Mutating a minibinder against NAD(P)H dehydrogenase subunit J

The starting design was a 71-residue helical minibinder that lay against its target, NAD(P)H dehydrogenase subunit J from a Syntrophomonadaceae bacterium, using its first and third helices and its N-terminal loop. All structures and binding outcomes here came from computational prediction, not from measurement.

Target sequence: MDNNLMSAELVSRLTSRYFTLNVLPDNWLTKVQVEENELIYLIEELRDDPEYNFEILLDITAVDYQDHYMVFYNLFSIKNSHQIMVKCRIEHENPSIITISDLYPAAEVMECEVYDLMGIEFLSHPNLRRILLPEDFEGHPLRKDFKV

Starting binder: DDERDLSAEEVLFLIYLALRFTDKRAAIKSDEELKEIAEIRAKVEAIADSGDTSEETIKKLKELFRELKEF

This is the structural model for those sequences.
């Protein structure tokens, strides 16, 4: 039975290093939630520490829960054969979160997709713009308050 | 009323974008939620295959889009 769970020891080290980090229960995928102020440091450690070694950003997505947004980062390590989902809650009013495009070049396009559909601003992004919908499209269709 | 005047093809495009975004979160969904999404996808595919672009079908597609956003 193959799965991509991180070892319990590696997960435990994250909980000792990051004050805001909570491990979420799951049998098939390591999932953690972290607050905005620790996100970039967590992602950088996941990329750079060879025991974590997350070379690949698989995707970025988001959900509008009406009272907040949740942003999801799916990371994969080819070398260590493990995967992690990192969740980060952000406020619903004027939603923003720091870009990770300096750490993963692939995030540049993925963050534009999230911006386009959800209206979440990625701070310090080098060229944040609408890339899926027409430039003059009004609104962000995956928001709960978007009226179709 | 804030409803948009969209064609069937335009609403289908929005639905496929929503499905793609939702699929990225499949790992956090319950079996019941995944089943509900699959049922929505099947209804959308049937409409797309039919080629029906009537106003009645557009309203149905908009309802499916709203349902999908709950996931």
């Amino acid at each position: 039975m193959d799965n991509n769970l991180m070892s319990a020891e590696l997960v435990s080290r994250l909980t000792s290093r990051y004050f805001t980090l909570n491990v979420l229960p799951d049998n098939w995928l390591t999932k953690v939630q972290v607050e905005e102020n620790e996100l970039i440091y967590l992602i950088e450690e996941l990329r750079d520490d060879p025991e974590y070694n997350f070379e690949i950003l698989l995707d970025i997505t988001a959900v509008d829960y009406q009272d907040h947004y949740m942003v999801f980062y799916n990371l994969f390590s080819i070398k260590n054969s493990h995967q992690i989902m990192v969740k980060c809650r952000i406020e619903h009013e004027n939603p923003s979160i720091i870009t990770i495009s300096d750490l993963y070049p692939a995030a540049e396009v993925m963050e534009c997709e999230v911006y386009d559909l959800m209206g979440i601003e990625f701070l310090s992004h080098p060229n944040l713009r609408r890339i899926l919908l027409p430039e003059d499209f009004e609104g962000h269709p995956l928001r709960k308050d978007f009226k179709v | 009323d804030d409803e948009r005047d969209l064609s069937a093809e335009e609403v289908l495009f929005l639905i496929y974008l929503a499905l793609r975004f939702t699929d990225k979160r499949a790992a956090i969904k319950s079996d019941e939620e995944l089943k509900e999404i699959a049922e929505i996808r099947a209804k959308v595919e049937a409409i797309a295959d039919s080629g029906d672009t009537s106003e009645e079908t557009i309203k149905k597609l908009k309802e499916l889009f709203r349902e999908l956003k709950e996931f």

On the binder's first helix, F13, L14, L17 and F21 covered a hydrophobic surface that included target V114, L117, L133, P141 and L142. Binder R20 and K24 formed salt bridges with target E113, while R25 and I28 lay across the target's strands. Binder R4, with K62, F65, R66 and K69 on the third helix, held the target's C-terminal loop, which ends at V148.

1. In the first round, D2W+L6M+E70N weakened the modelled interaction. In the binder's N-terminal loop, W2 reached target F137, F146 and V148, whereas D2 had only grazed K147; M6 and N70 made little or no contact. The pose shifted, however, and binder R4 lost its hold on target E138 and F146, so the tryptophan may have displaced useful contacts in making its own.

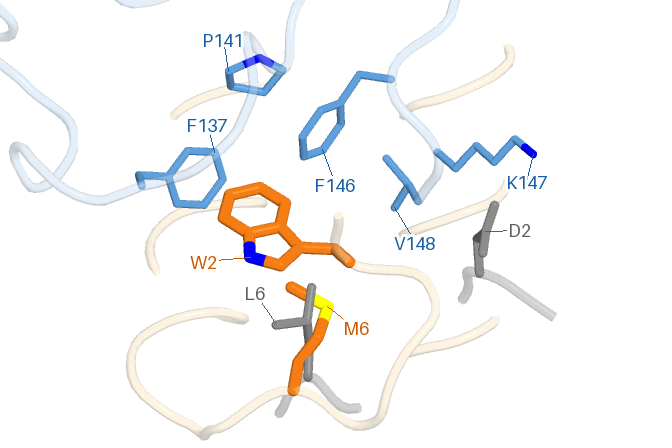
D2W+L6M near target F137, F146 and V148, with the old binder laid onto the new pose, old side chains in gray, new ones in orange and target residues in blue. Each close-up shows one of several predicted models, with close polar atoms joined by dashes; the description keeps to bonds found in a majority of the models.

2. L14V+A18M+R20K gave a large predicted loss. On the first helix, V14 kept target P141 and added F137, and M18 settled against L142. But K20 did not reproduce the arginine's salt bridge with target E113, and binder F21, K24 and R25 each lost some contact with the strands. Lysine's shorter reach or crowding by methionine could have been responsible.

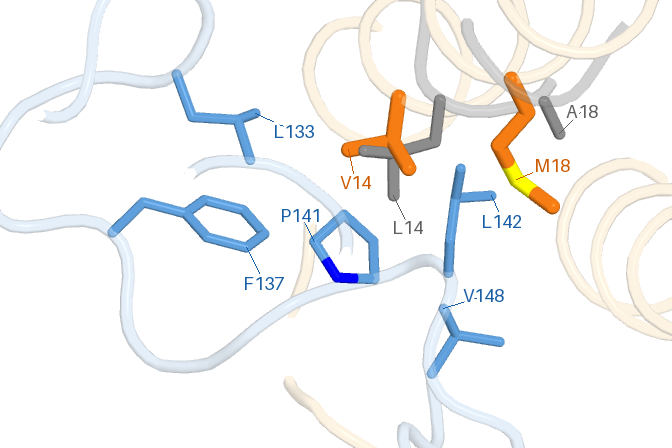
L14V+A18M with target F137, P141 and L142.

3. With F21I+F65Y+R66T, computed binding went down sharply. Binder F21 had spanned target T61, V114, L117 and L142, and the shorter, branched isoleucine kept only the leucines. Y65 hydrogen-bonded to the target's P141 backbone but gave up packing on P141, L142 and F146, while T66 hardly reached V148. Thinner packing on both helices was a likely cause.

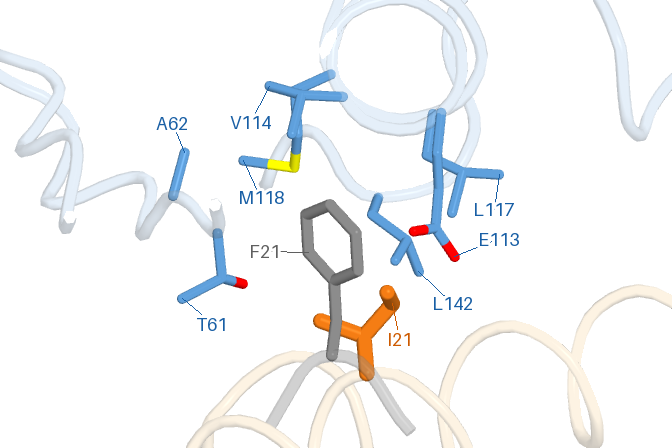
F21I with target T61, V114, L117 and L142.

4. R4K+L6G+F21L+R25Y was predicted to destabilize the complex severely. Binder L21 retained only target L142, Y25 lost the arginine's hydrogen bonds to target T61 and the A62 backbone, and neither K4 nor G6 held any steady contact. The pose also moved, so the loss could not be pinned on one mutation.

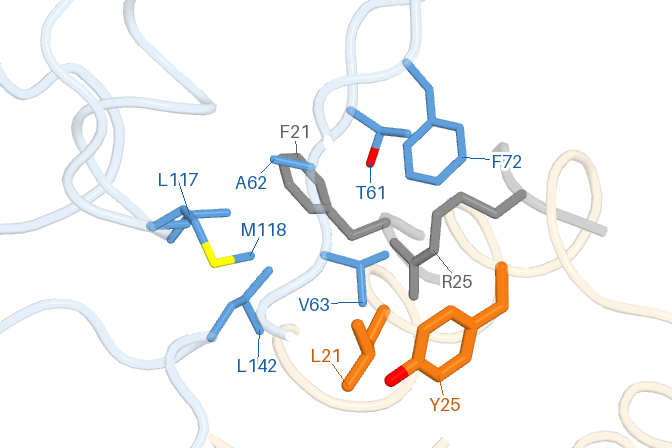
F21L+R25Y with target T61, A62, V63, F72 and L142.

5. D2E+L17I+K69M was predicted to be deleterious. Binder E2 and I17 behaved much like the residues they replaced. K69, however, had hydrogen-bonded to the backbone of target P141, R143 and F146, and M69 lost those bonds while still packing on L142. Methionine has no amino group to offer backbone carbonyls, which plausibly explained the loss.

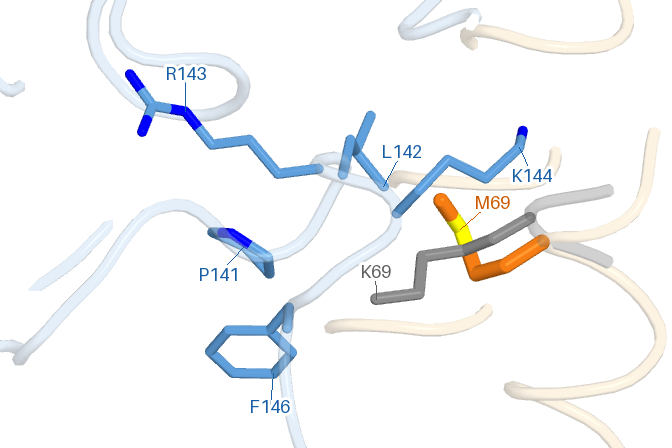
K69M with target P141, L142, R143 and F146.

6. The modelled interaction became much weaker with R4L+K62F+F65W. Binder L4 packed on target F146 and K147 but lost the hydrogen bonds to E138 and V148. F62 let go of V148, and the bulkier W65 kept P141 and F146 while losing L142 and V148. Added hydrophobic bulk apparently could not replace the polar grip on the target's tail.

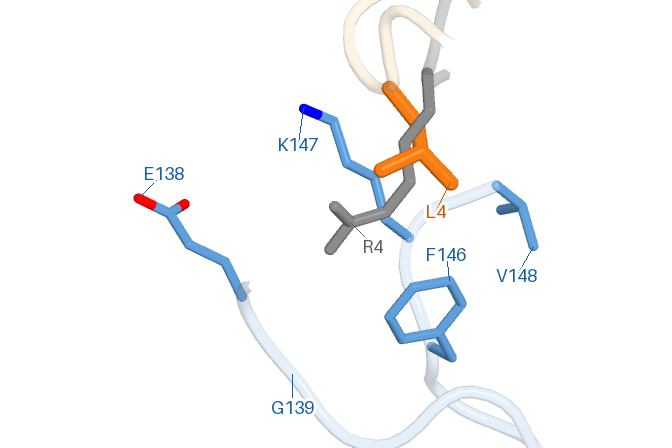
R4L with target E138, F146, K147 and V148.

7. R4K+L6V+L17N+R25K brought a large predicted loss, and the binder could not be placed with confidence. There were thus no new contacts to read. The variant had replaced two hydrogen-bonding arginines and put a polar asparagine where binder L17 met target L117, any of which could have been costly.

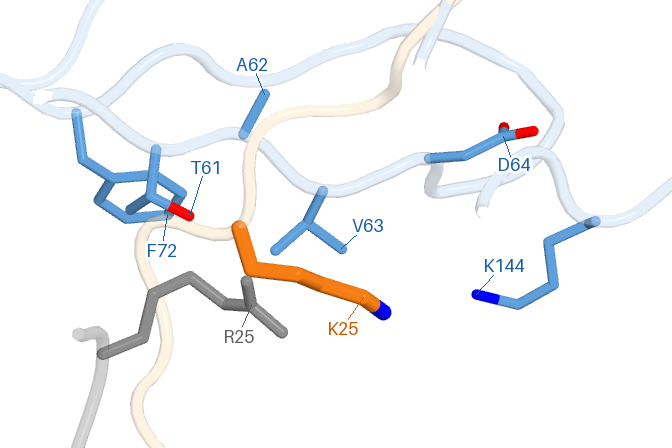
R25K laid onto the earlier design's pose, near target T61, A62, V63 and F72.

8. D2E+L17F+T22I was predicted to stabilize the complex and became the running best. Binder L17 had packed only on target L117, whereas F17 also reached L132 and L133, a nonpolar patch suited to a broad ring. E2 remained peripheral and I22 had no steady contact, making F17 the likeliest contributor, though it was not tested alone. The gain came despite binder F13 leaving target L133, and K24 and R25 losing hydrogen bonds to target I60 and T61, respectively.

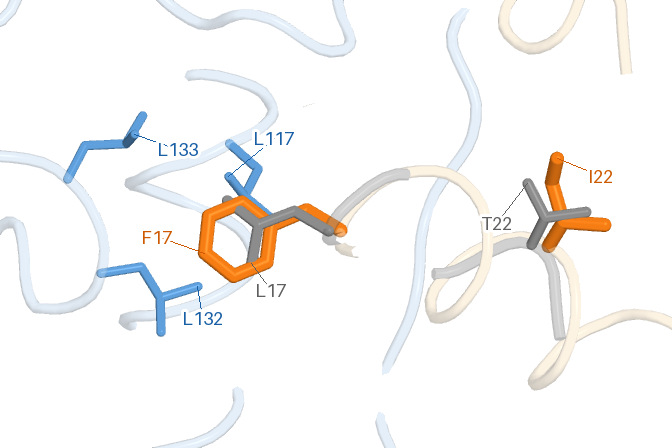
L17F+T22I with target L117, L132 and L133.

9. Computed binding fell steeply with L6F+F17L+L19F+K60E, and no reliable pose emerged. Restoring leucine at binder position 17 removed the ring that had reached target L132 and L133. Binder L6, L19 and K60 had made little or no contact, so the earlier contacts did not explain a fall of this size.

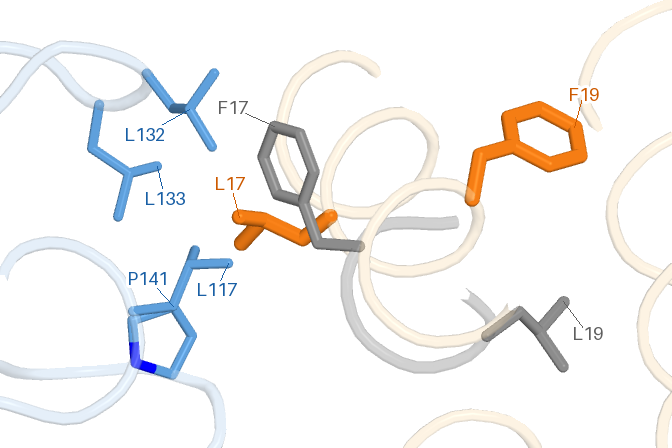
F17L+L19F with target L117, L132 and L133.

10. F21M+K24R+F65Y was predicted to be strongly deleterious. Binder M21 kept all the phenylalanine's partners, and R24 added a salt bridge with target D59 and a hydrogen bond to the I60 backbone. Y65 again bonded to the target's P141 backbone and lost F146. These contacts hardly accounted for the result, although flexible methionine may have filled its site less well than a rigid ring.

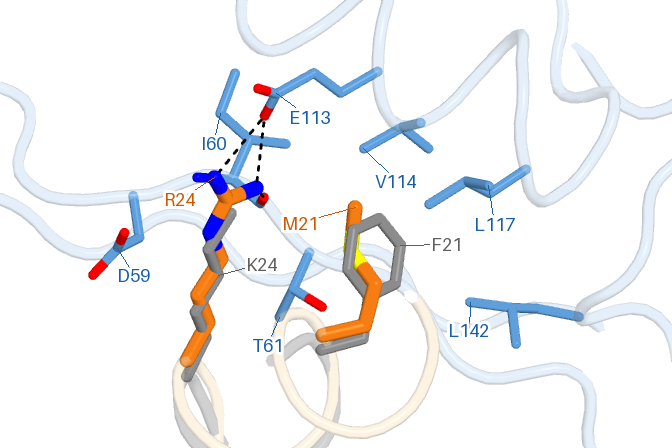
F21M+K24R with target D59, T61, E113, V114 and L117.

11. R4V+K24W+I28V+R66W made the modelled interaction far weaker and left the binder's position uncertain. Valine could not supply the side-chain hydrogen bonding of binder R4, nor tryptophan the charge that K24 had paired with target E113. V28 also shortened a side chain that had rested on target K31 and F72. Without a trustworthy pose, these remained only possible causes.

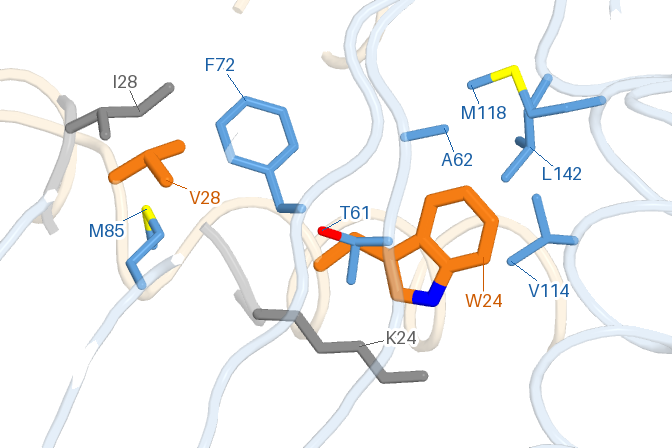
K24W+I28V with target T61, F72 and M85.

12. For L14Q+A18F+K24Y+I28M the predicted loss was large, again without a dependable pose. The lysine beside target D59 and E113 had once more become an aromatic residue, and a polar glutamine had replaced the leucine on target P141. Both looked like chemical mismatches, though crowding by binder F18 or M28 could not be excluded.

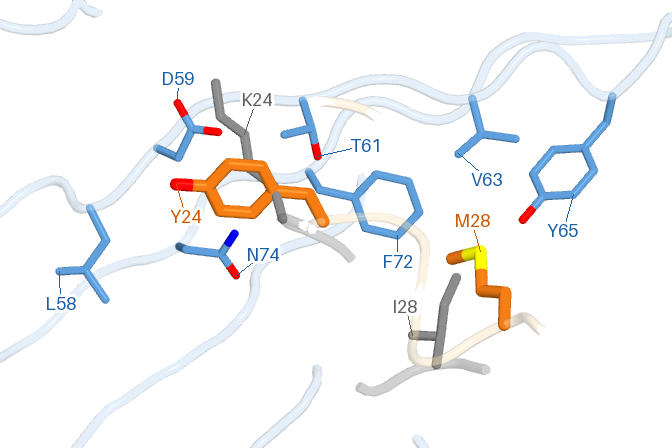
K24Y+I28M with target D59, T61, F72 and N74.

13. L6F+F13M+L14F+E55K produced a predicted gain and became the running best. Binder L6 had only brushed target V148, but F6 packed on F137, F146 and V148. F14 extended the leucine's contact with P141 to those same residues, so both rings probably helped cover this aromatic patch. M13 regained target L133, binder F17 picked up L142, and K55 stayed off the interface. L6F had also been in round 9, so its value may have depended on the accompanying mutations.

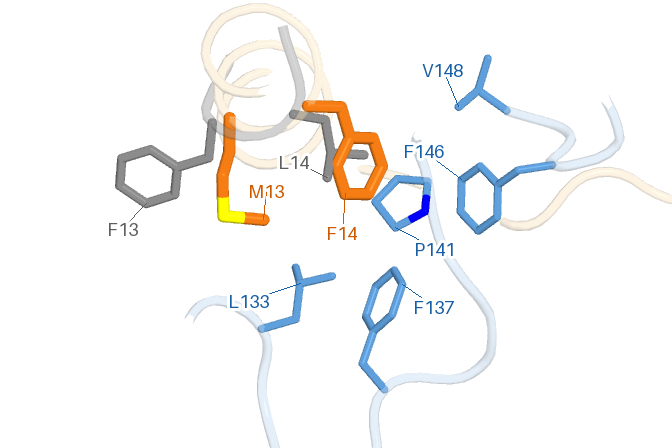
L14F+F13M with target L133, F137, P141, F146 and V148.

14. D1S+E56A+E67Q was predicted to be neutral. At the binder's N terminus, S1 only skimmed target K147, as D1 had, and third-helix positions 56 and 67 had no steady contact before or after. Binder R66 lost its packing on target V148 at no evident cost.

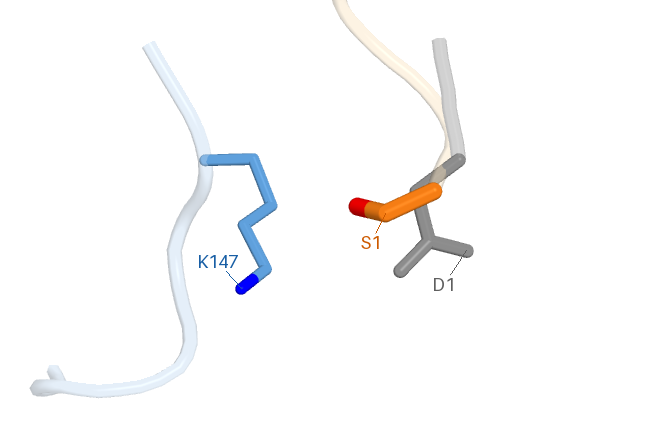
D1S with target K147.

15. Computed binding stayed about level with D1S+A48E+D49A+E63K. Binder S1 now grazed target E138 instead of K147, and the other mutations, on the second and third helices, were away from the interface. Binder F17 and R66 slipped off target L142 and V148, respectively, suggesting that those contacts were marginal.

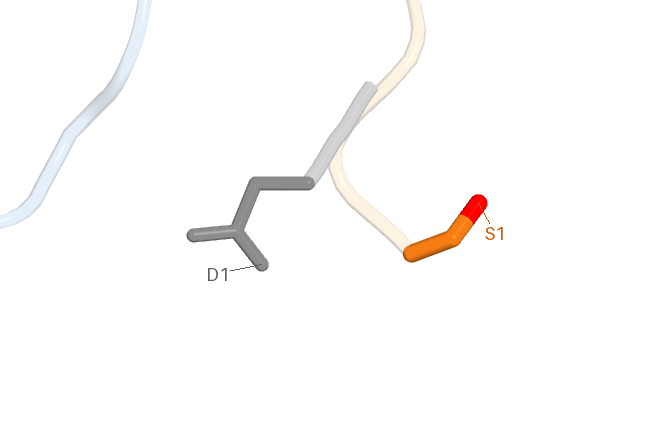
D1S with the old binder laid onto the new pose and no target residue close enough to be drawn.

16. D1S+E45D+E56A left the modelled interaction essentially unchanged. Binder S1 stayed at the fringe of target K147, and neither position 45 on the second helix nor 56 on the third engaged the target. The same F17 and R66 contacts dropped away as in round 15.

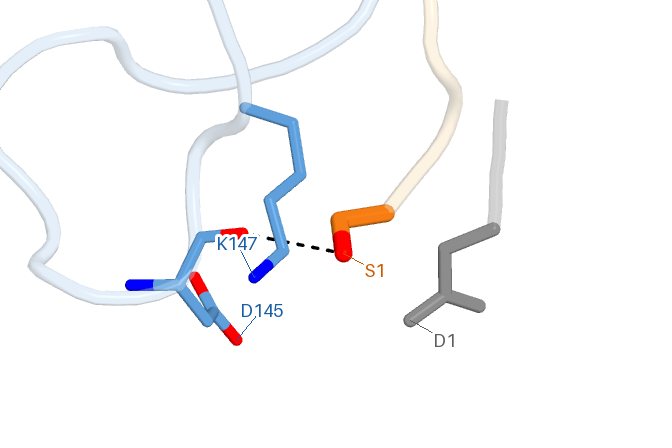
D1S near target D145 and K147, with the old binder laid onto the new pose.

17. D1S+V44A+D49A gave neither a clear predicted gain nor a loss. Binder S1 lost the faint contact with target K147, and the second-helix alanines replaced residues that had no steady target contact, which probably explained the indifference.

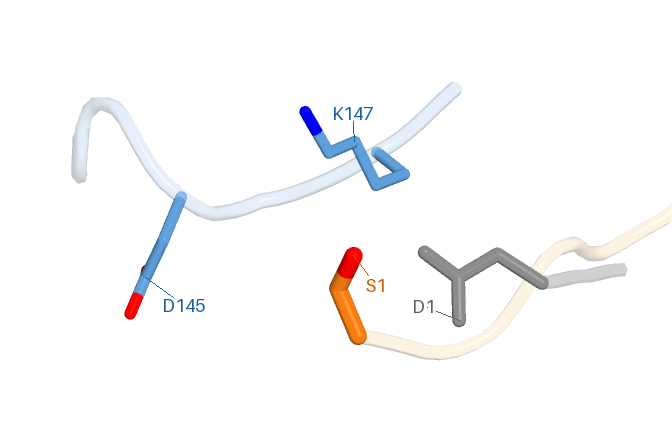
D1S beside target D145 and K147, with the old binder laid onto the new pose.

The best design overall came from round 13 and carried D2E+L6F+F13M+L14F+L17F+T22I+E55K. It had a confidently modelled interface and stronger predicted binding than the start.

Final binder: DEERDFSAEEVLMFIYFALRFIDKRAAIKSDEELKEIAEIRAKVEAIADSGDTSKETIKKLKELFRELKEF

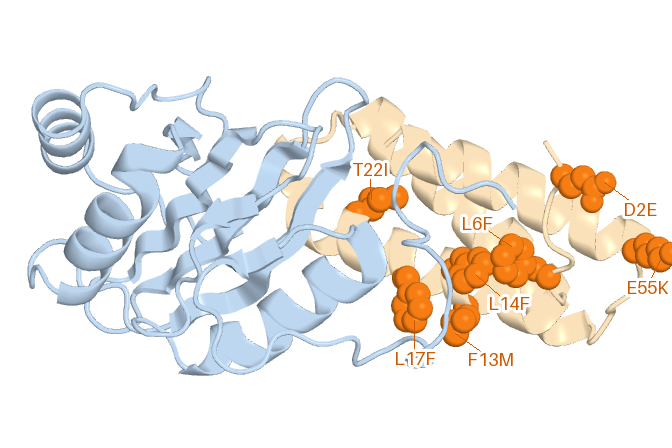
The whole final complex, with the target in pale blue, the binder in pale orange and the side chains that differ from the start as orange spheres.

Because mutations came in groups, the preferences at single positions remained inferences. The predictions favored broad hydrophobic coverage: binder F6 and F14 on target F137, F146 and V148, F17 on L117, L132 and L133, and M13 beside it on L133. They also favored keeping binder F21 against target V114, L117 and L142, F65 against P141 and L142, and I28 against K31, F72 and M85.

Around that core, the predictions favored long, positively charged side chains: binder K24 at target E113, R25 across the strands, and R4, K62 and K69 hydrogen-bonding to the backbone of the C-terminal loop. The changes to avoid, all seen in variants with weaker computed binding, were replacing either F21 or F65, putting polar residues at binder positions 14 or 17, and exchanging those basic residues for hydrophobic ones. Even lysine–arginine swaps at positions 4, 20, 24 and 25 appeared only in disfavored variants. Mutations at the binder's first residue and on its noncontacting second helix made little predicted difference.